# A nanobody interface with a Pyrobaculum cyclophilin-like protein

The target is a cyclophilin TM1367-like domain-containing protein from Pyrobaculum.

Target sequence: MEFSLAVVDVTNDMPNVIKLKGDVEATIELPLEKLGVVFSVGDRLKLVLQKEKDQDLNKYKVYAWGIVYYVGNGMTRISIGGLQLDIMKELPLKAGEKIYVGIL

Starting nanobody, numbered sequentially along the chain: EVQLLESGGGEVQPGGSLRLSCAASGFTVGEFITSWYRQAPGKQREWVSYITSSGITNYAESVKGRFTISRDNAKNTLYLQMSSLRAEDTAVYYCAKELIIIDPDGNPHRKNVWGQGTLVTVKP

Predicted structure:
Amino acid sequence: MEFSLAVVDVTNDMPNVIKLKGDVEATIELPLEKLGVVFSVGDRLKLVLQKEKDQDLNKYKVYAWGIVYYVGNGMTRISIGGLQLDIMKELPLKAGEKIYVGIL
Amino acid sequence: EVQLLESGGGEVQPGGSLRLSCAASGFTVGEFITSWYRQAPGKQREWVSYITSSGITNYAESVKGRFTISRDNAKNTLYLQMSSLRAEDTAVYYCAKELIIIDPDGNPHRKNVWGQGTLVTVKP
């Protein structure tokens, strides 16, 4: 699954919350200073969700794996070791499922 | 496919200058943090310089004032301008693209995608 999105807000919280709009609405928590990654309002990116690990990770800015812990009420919620990824769409996923998350 | 190809290495006298190039494919240079590293014979690979997507630069203390990192987004190419070269600058120079891996515990790890390197030899 692949979503083309634009950054619409980046908060200064710990961790930072990045708000995205495009194919879906989404938010992702990332500790941007620790990662050394810069996201600015207006940046475009692709959010990639995969049930199996990609064979070529070199194309990604960030690659992570998480666990789907909620699908319902028009949303899908994924945890990356405590970092939250919320997608405002009910994806064809099940709670407890491992999911790989890539940012292009 | 992501590839990085360094060029511009060679032999130079002390005090001389060289410009290294890193041609990138499979990603846009200006959208990532990109870096130069070097590895002298018998030593560990060490960081030399980086440039961020916003154009902020930083340098290892040993090269500050002598080396300048830059990029040309139209050519998708990273550069390292080296001047006032010394014998201790002799090394294989690598460019790198960063990839951040976040493990299941939420801990970030930086993993570099490397080129093959270009040899710089500063004659004694």

All structures and binding effects described here are computed, not measured.

## CDR1 and the base of CDR3

The first design swaps the binder's Phe32, a CDR1 residue resting against target Lys61, for histidine. Bearing F32H, the binder is predicted to bind more strongly. His32 keeps that contact and adds a hydrogen bond to the backbone of target Lys59, which a phenyl ring cannot make and which probably explains the gain. This design becomes the parent sequence, the basis for further swaps and comparisons.

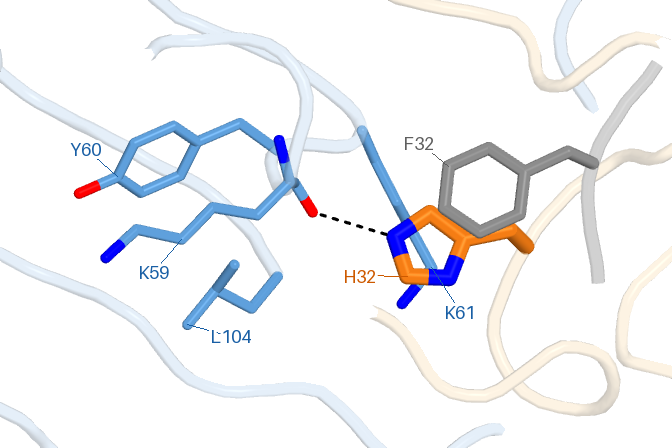
F32H beside target Lys59, Tyr60 and Lys61, with the old side chain gray, the new one orange and target residues blue. Each close-up shows one of several predicted models, with close polar atoms joined by dashes; only those that persist from model to model count as bonds in the text.

K97S shortens a CDR3 lysine that lies against target Lys59 and hydrogen-bonds to the backbone of Asn58 and Tyr60. Predicted binding is far looser, and the binder has no reliable placement. Serine is probably too short to reach the carbonyls of this target loop.

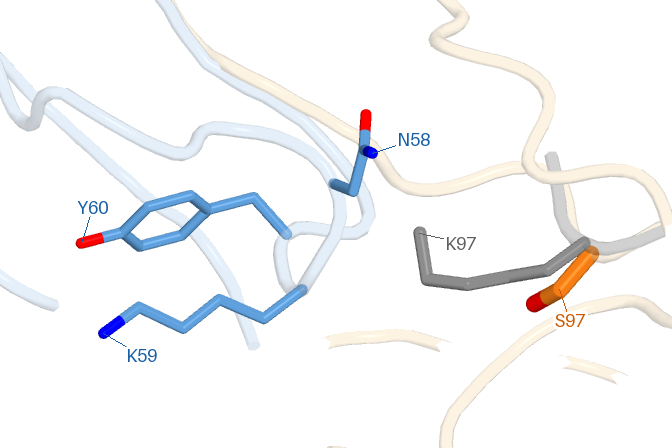
K97S laid onto the parent's pose, near target Asn58, Lys59 and Tyr60.

I33Y/E98L/I101G changes the binder's Ile33, which contacts target Val37, along with Glu98 and Ile101, which only graze the target. It yields a binder expected to grip less firmly than the parent sequence. Tyr33 hydrogen-bonds to the target backbone at Gly36 and Val38, and binder Pro104 gains a backbone bond to target Gly81, but binder Ile100 loses its packing against target Val62. Glycine at 101 may loosen the CDR3 strand, although the swaps are not separated here.

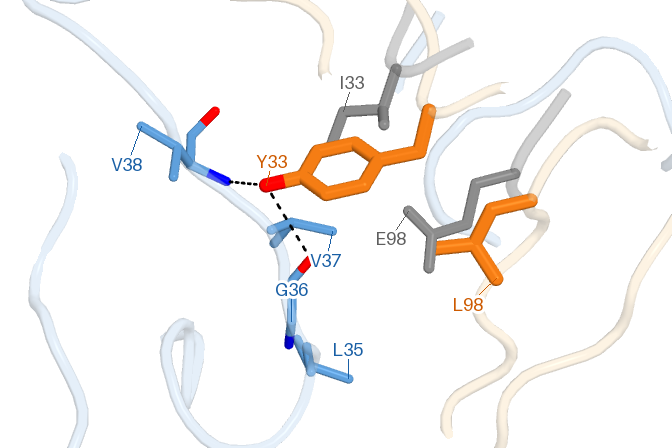
I33Y and E98L beside target Leu35 to Val38.

The next design takes I33Y alone, again replacing the isoleucine beside target Val37. Following this swap, the binder is predicted to bind about as strongly as before, and the parent sequence stays. Tyr33 now makes no lasting contact, so its earlier hydrogen bonds seem to depend on context, and the preceding loss more likely involves the other swaps.

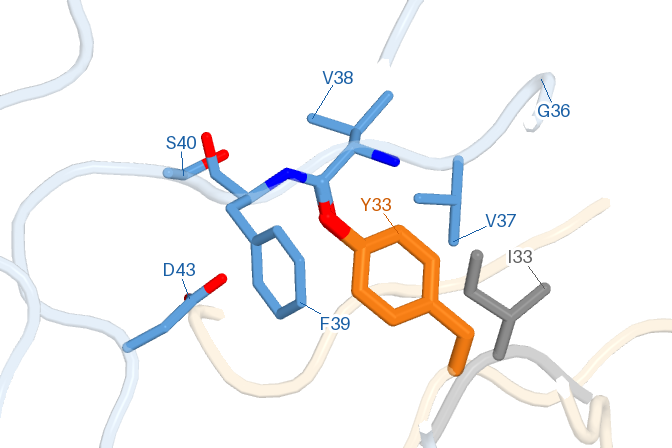
I33Y near target Gly36 to Ser40 and Asp43.

L99G removes a CDR3 side chain that nestles against target Leu57 and Tyr60. When it is introduced, the modelled complex is weaker. Gly99 only skims the surface, and binder Ile100 loses contact with target Val62. A new hydrogen bond from binder Lys111 to target Asn58 apparently cannot repay the lost hydrophobic packing and added flexibility.

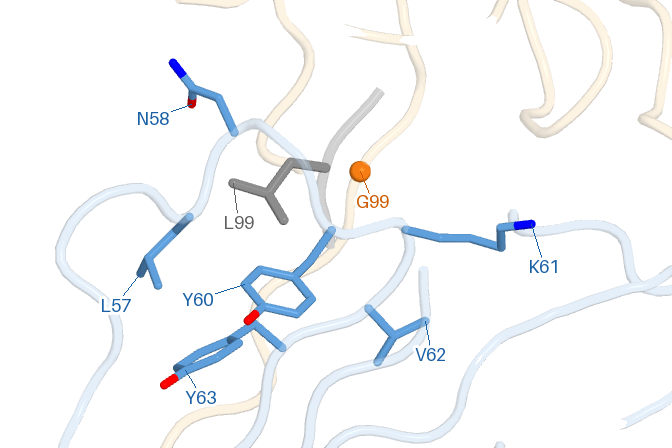
L99G near target Leu57, Asn58, Tyr60 and Val62.

K97N/V113L alters the lysine bonded to the target's Asn58 and Tyr60 backbone, and a valine that leans on the same Asn58. Bearing these swaps, the binder is predicted to bind far less strongly, with no dependable pose. Asparagine can donate hydrogen bonds but, like serine, lacks lysine's reach and charge, which may be enough to explain the loss.

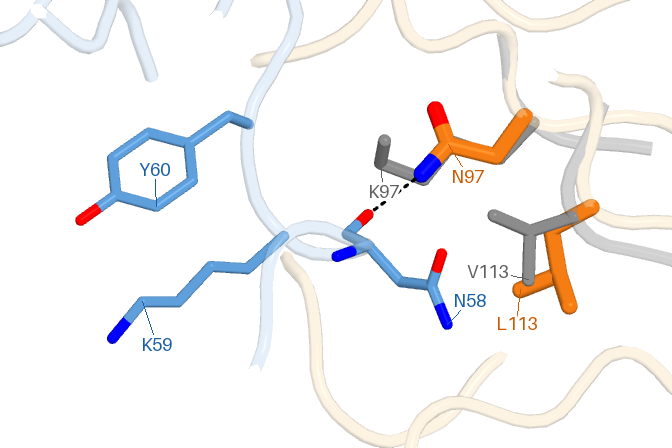
K97N/V113L beside target Asn58, Lys59 and Tyr60.

H32W/K97W/L99D replaces binder residues that together contact the target from Leu57 to Lys61. Computed binding is far looser, and no clear docking emerges. Tryptophan is unlikely to reproduce the bonds of Lys97, and aspartate puts charge where Leu99 made nonpolar contact, but no single swap can be blamed.

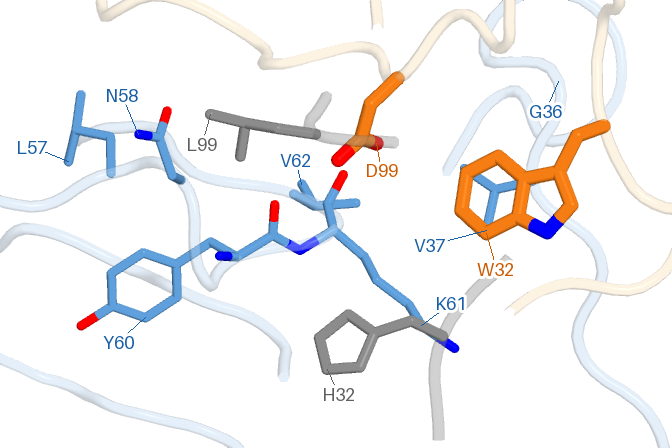
L99D and H32W near target Val37, Leu57, Tyr60 and Lys61.

## CDR2, the CDR3 turn and the rim

In H32D/S53H/V113I, the outgoing histidine contacts target Lys59 and Lys61, the CDR2 serine hydrogen-bonds to target Asp43, and the valine meets target Asn58. The swaps yield a binder predicted to grip about as firmly as the parent sequence, which is retained. His53 keeps the Asp43 bond and adds packing and a backbone hydrogen bond at target Val38, while Ile113 still meets Asn58. Asp32 loses the Lys59 bond and scarcely reaches Lys61, so gains and losses may cancel.

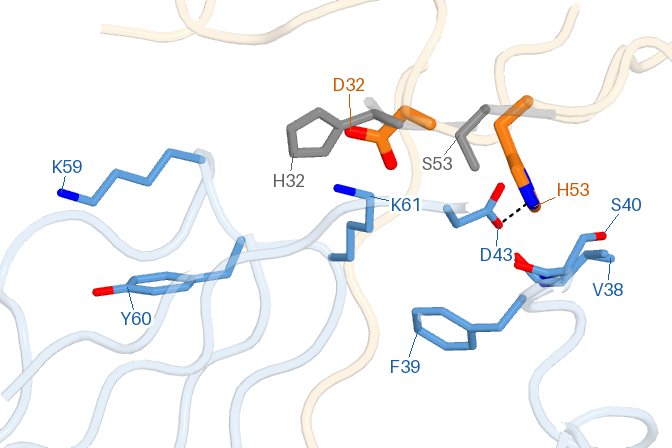
S53H and H32D near target Val38, Asp43, Lys59 and Lys61.

I101L/P104L/R110S changes the proline resting on target Trp65, together with the binder's lightly engaged Ile101 and Arg110. Following these swaps, predicted binding is weaker. Leu104 reaches target Ile67 as well as Trp65, Leu101 remains peripheral, and Ser110 makes no stable contact. These contacts do not readily explain the loss, though proline may help to shape the CDR3 turn.

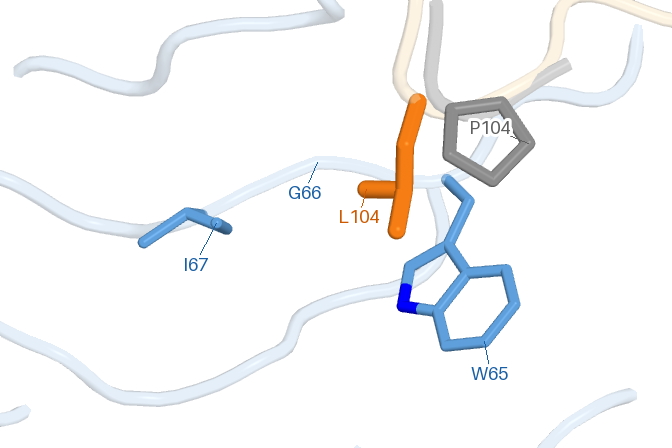
P104L beside target Trp65, Gly66 and Ile67.

E98W/D105Q/V113N replaces the binder's Glu98 and Asp105, both in glancing contact, and the valine against target Asn58. When these swaps are introduced, the computed complex is far weaker and its geometry uncertain. Tryptophan may crowd the target around Leu35 to Val37, or asparagine may be a poor substitute for valine's nonpolar surface.

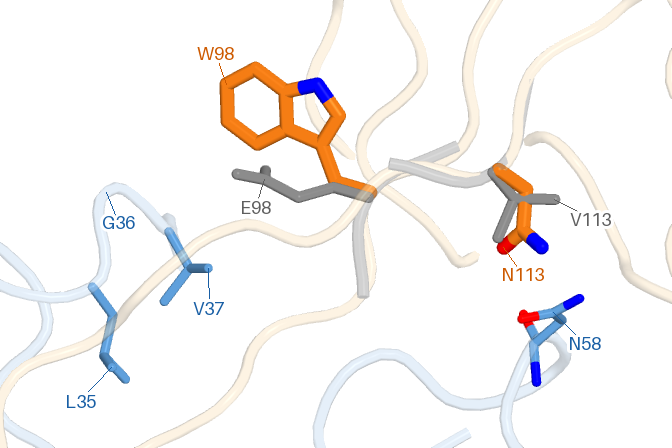
E98W and V113N laid onto the parent's pose, near target Leu35 to Val37 and Asn58.

P108M exchanges a proline lying against the target's helical Lys34 and Leu35. Bearing this swap, the binder has essentially unchanged predicted affinity, and the parent sequence stays. Met108 keeps Leu35 and trades Lys34 for target Pro31, suggesting that this edge accepts more than one nonpolar shape.

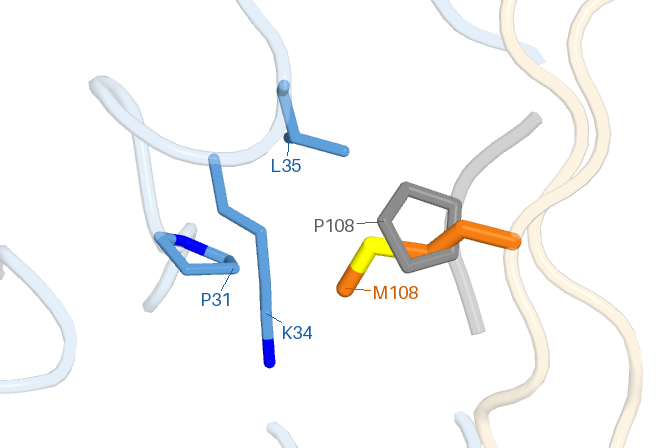
P108M beside target Pro31, Lys34 and Leu35.

S54D/I101P/P104L alters a serine at the fringe of target Ser40 and Asp43, an isoleucine brushing target Tyr63, and the proline on target Trp65. Modelled binding is far looser, without a trustworthy pose. Pro101 is a plausible cause: its neighbours, Ile100 and Ile102, pair backbone to backbone with the target's Lys61 to Tyr63 strand, and proline tends to distort such pairing. The other swaps may contribute.

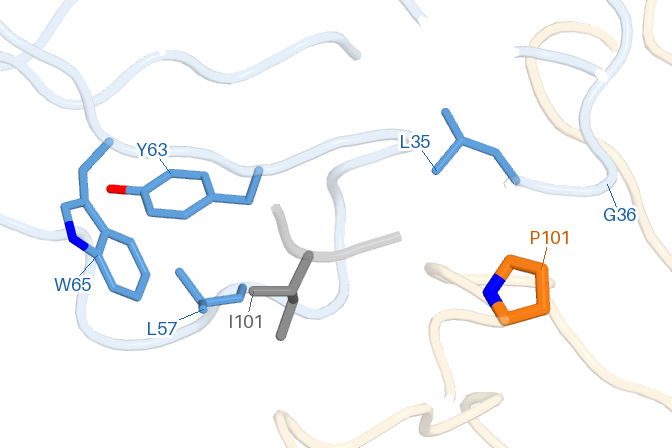
I101P laid onto the parent's pose, near target Leu57, Tyr63 and Trp65.

S54R/L99Q/R110T changes the binder's peripheral Ser54 and Arg110 and the leucine against target Leu57 and Tyr60. It yields a binder expected to grip far less firmly, and its contacts cannot be assigned. Polar glutamine probably suits that hydrophobic patch poorly, though its effect is not isolated.

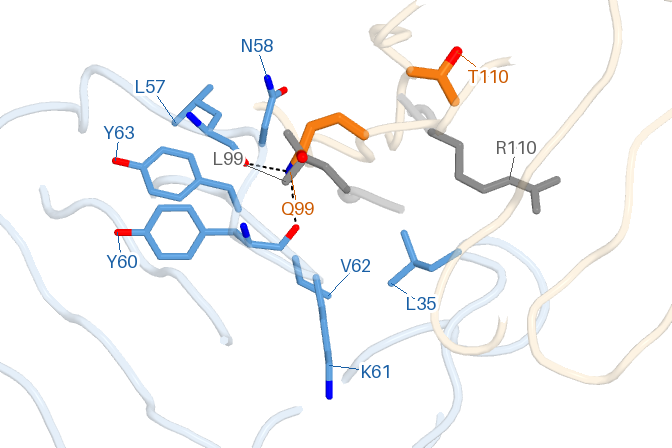
L99Q and R110T near target Leu35, Leu57 and Tyr60.

I102T/P104T/G106N replaces the isoleucine seated among target Val62, Ala64 and Ile80, the proline on target Trp65, and a glycine skirting target Ile80 and Gly81. Following these swaps, the binder is predicted to bind far more weakly and finds no convincing position. Thr102 would bring a hydroxyl into a nonpolar pocket, while losing proline and glycine could reshape the turn.

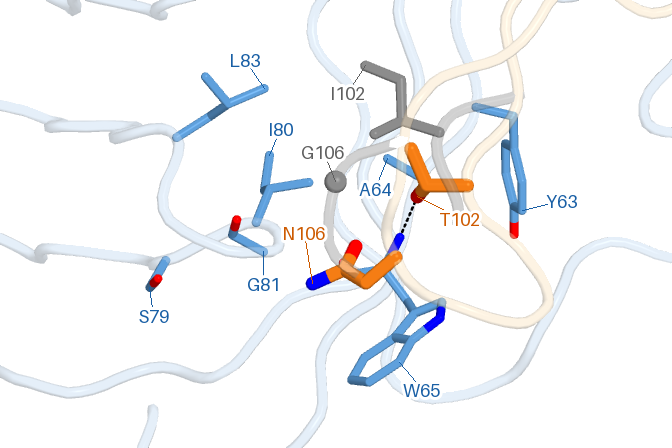
I102T and G106N near target Ala64, Ile80, Gly81 and Leu83.

## The CDR3 strand and its neighbours

L99R changes only the leucine that lies on target Leu57 and Tyr60. When it is introduced, the predicted complex is far weaker, with no well-defined arrangement. Together with the glycine, aspartate and glutamine designs, this suggests that position 99 needs hydrophobic bulk.

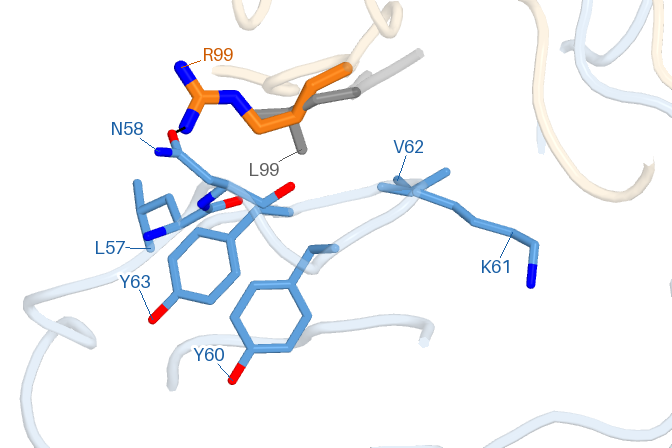
L99R beside target Leu57 and Tyr60.

E98L/D105Y replaces a glutamate that grazes target Leu35 to Val37, Tyr60 and Lys61, and an aspartate at the edge of target Gly81. Bearing these swaps, the binder is predicted to bind far more strongly, and it becomes the parent sequence. Both new residues remain in marginal contact, so direct packing does not explain the gain. Removing negative charge may lower the cost of shedding water on binding, but neither swap can be credited alone. E98L also appeared in the weaker I33Y/E98L/I101G design, which adds to the suspicion of Gly101.

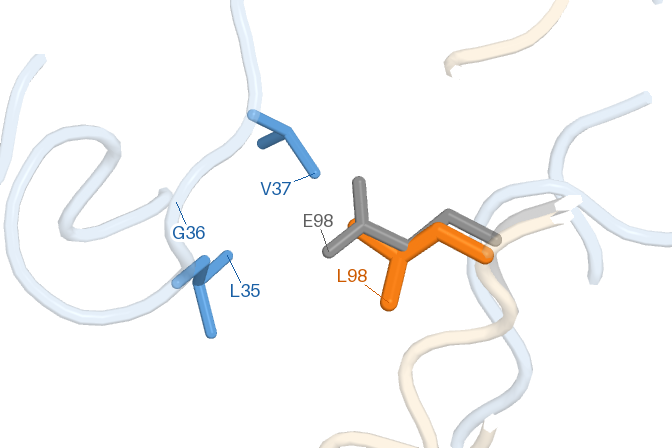
E98L beside target Leu35, Gly36 and Val37.

H32W/I101L/Y105N changes the histidine, which in this parent simply rests on target Lys61, and the binder's peripheral Ile101 and Tyr105. It yields a binder predicted to grip more firmly, and the swaps are carried forward. Trp32 spans target Val37, Phe39 and Lys61, while binder Ile33 gives up its Val37 contact. Leu101 and Asn105 stay peripheral, so the broad indole ring is a plausible, though unisolated, source of the gain. The earlier loss with H32W/K97W/L99D thus probably arose at 97 or 99.

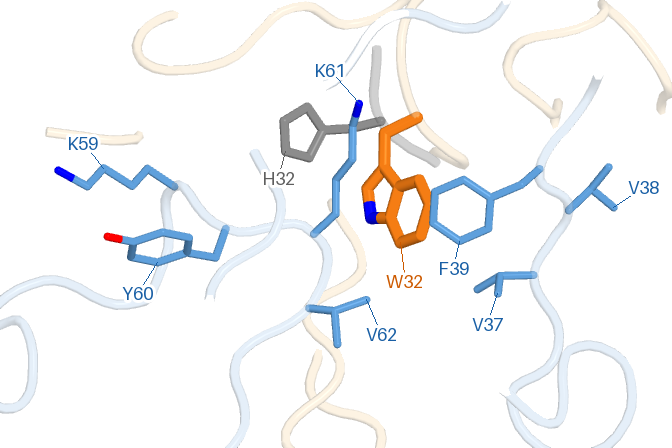
H32W among target Val37, Phe39 and Lys61.

I100F enlarges a binder residue that fits among target Leu35, Val37 and Val62 while its backbone pairs with target Lys61 and Tyr63. Predicted binding is far looser than for the parent sequence, and no credible pose remains. The rigid ring is probably too large for this pocket and may push the paired strands apart.

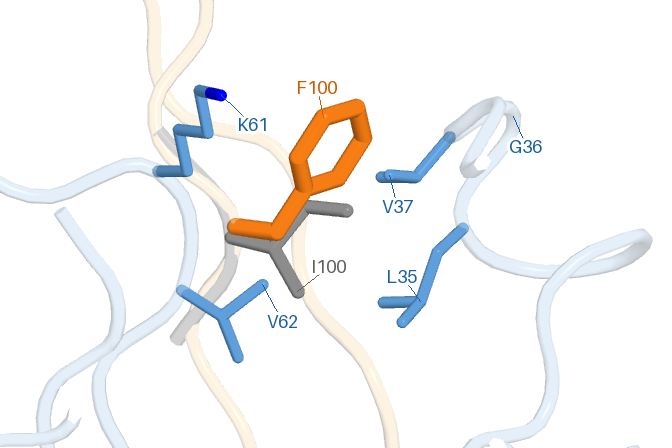
I100F among target Leu35, Val37 and Val62.

## The interface as a whole

The best design carries F32W/E98L/I101L/D105N relative to the start. It is predicted to bind far more strongly than the starting nanobody, with a confidently modelled interface.

Final sequence: EVQLLESGGGEVQPGGSLRLSCAASGFTVGEWITSWYRQAPGKQREWVSYITSSGITNYAESVKGRFTISRDNAKNTLYLQMSSLRAEDTAVYYCAKLLILIDPNGNPHRKNVWGQGTLVTVKP

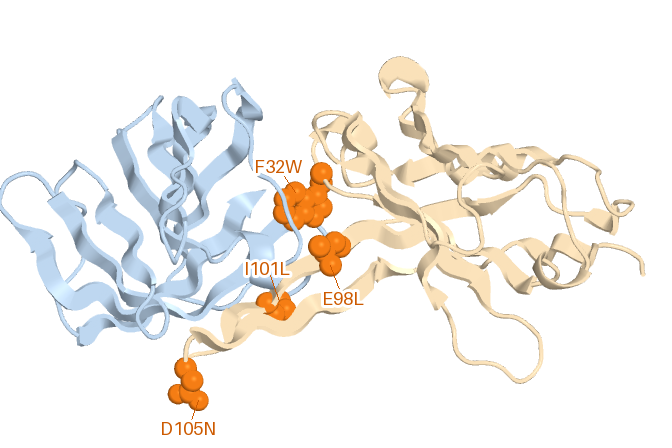
The final complex, with the target pale blue, the binder pale orange and side chains that differ from the start as orange spheres.

The predictions favor a CDR3 strand whose backbone pairs with target Lys61, Tyr63 and Trp65. Along it, binder Ile100 supplies aliphatic packing against target Leu35, Val37 and Val62, and binder Ile102 against target Val62, Ala64, Ile80 and Leu83. At its base, the binder does best with lysine at 97, long enough to reach the target's Asn58 and Tyr60 backbone, and leucine at 99 against target Leu57 and Tyr60. In CDR1, histidine improves on phenylalanine at 32, and the best combination has tryptophan there, uncharged residues at 98 and 105, and proline at 104.

Binder positions 33 and 108 tolerate the single swaps tried. The predictions disfavor replacing Lys97, putting glycine or a polar or charged residue at 99, and putting phenylalanine at 100. On the less direct evidence of combined swaps, they also disfavor glycine or proline at 101 and a polar side chain at 102.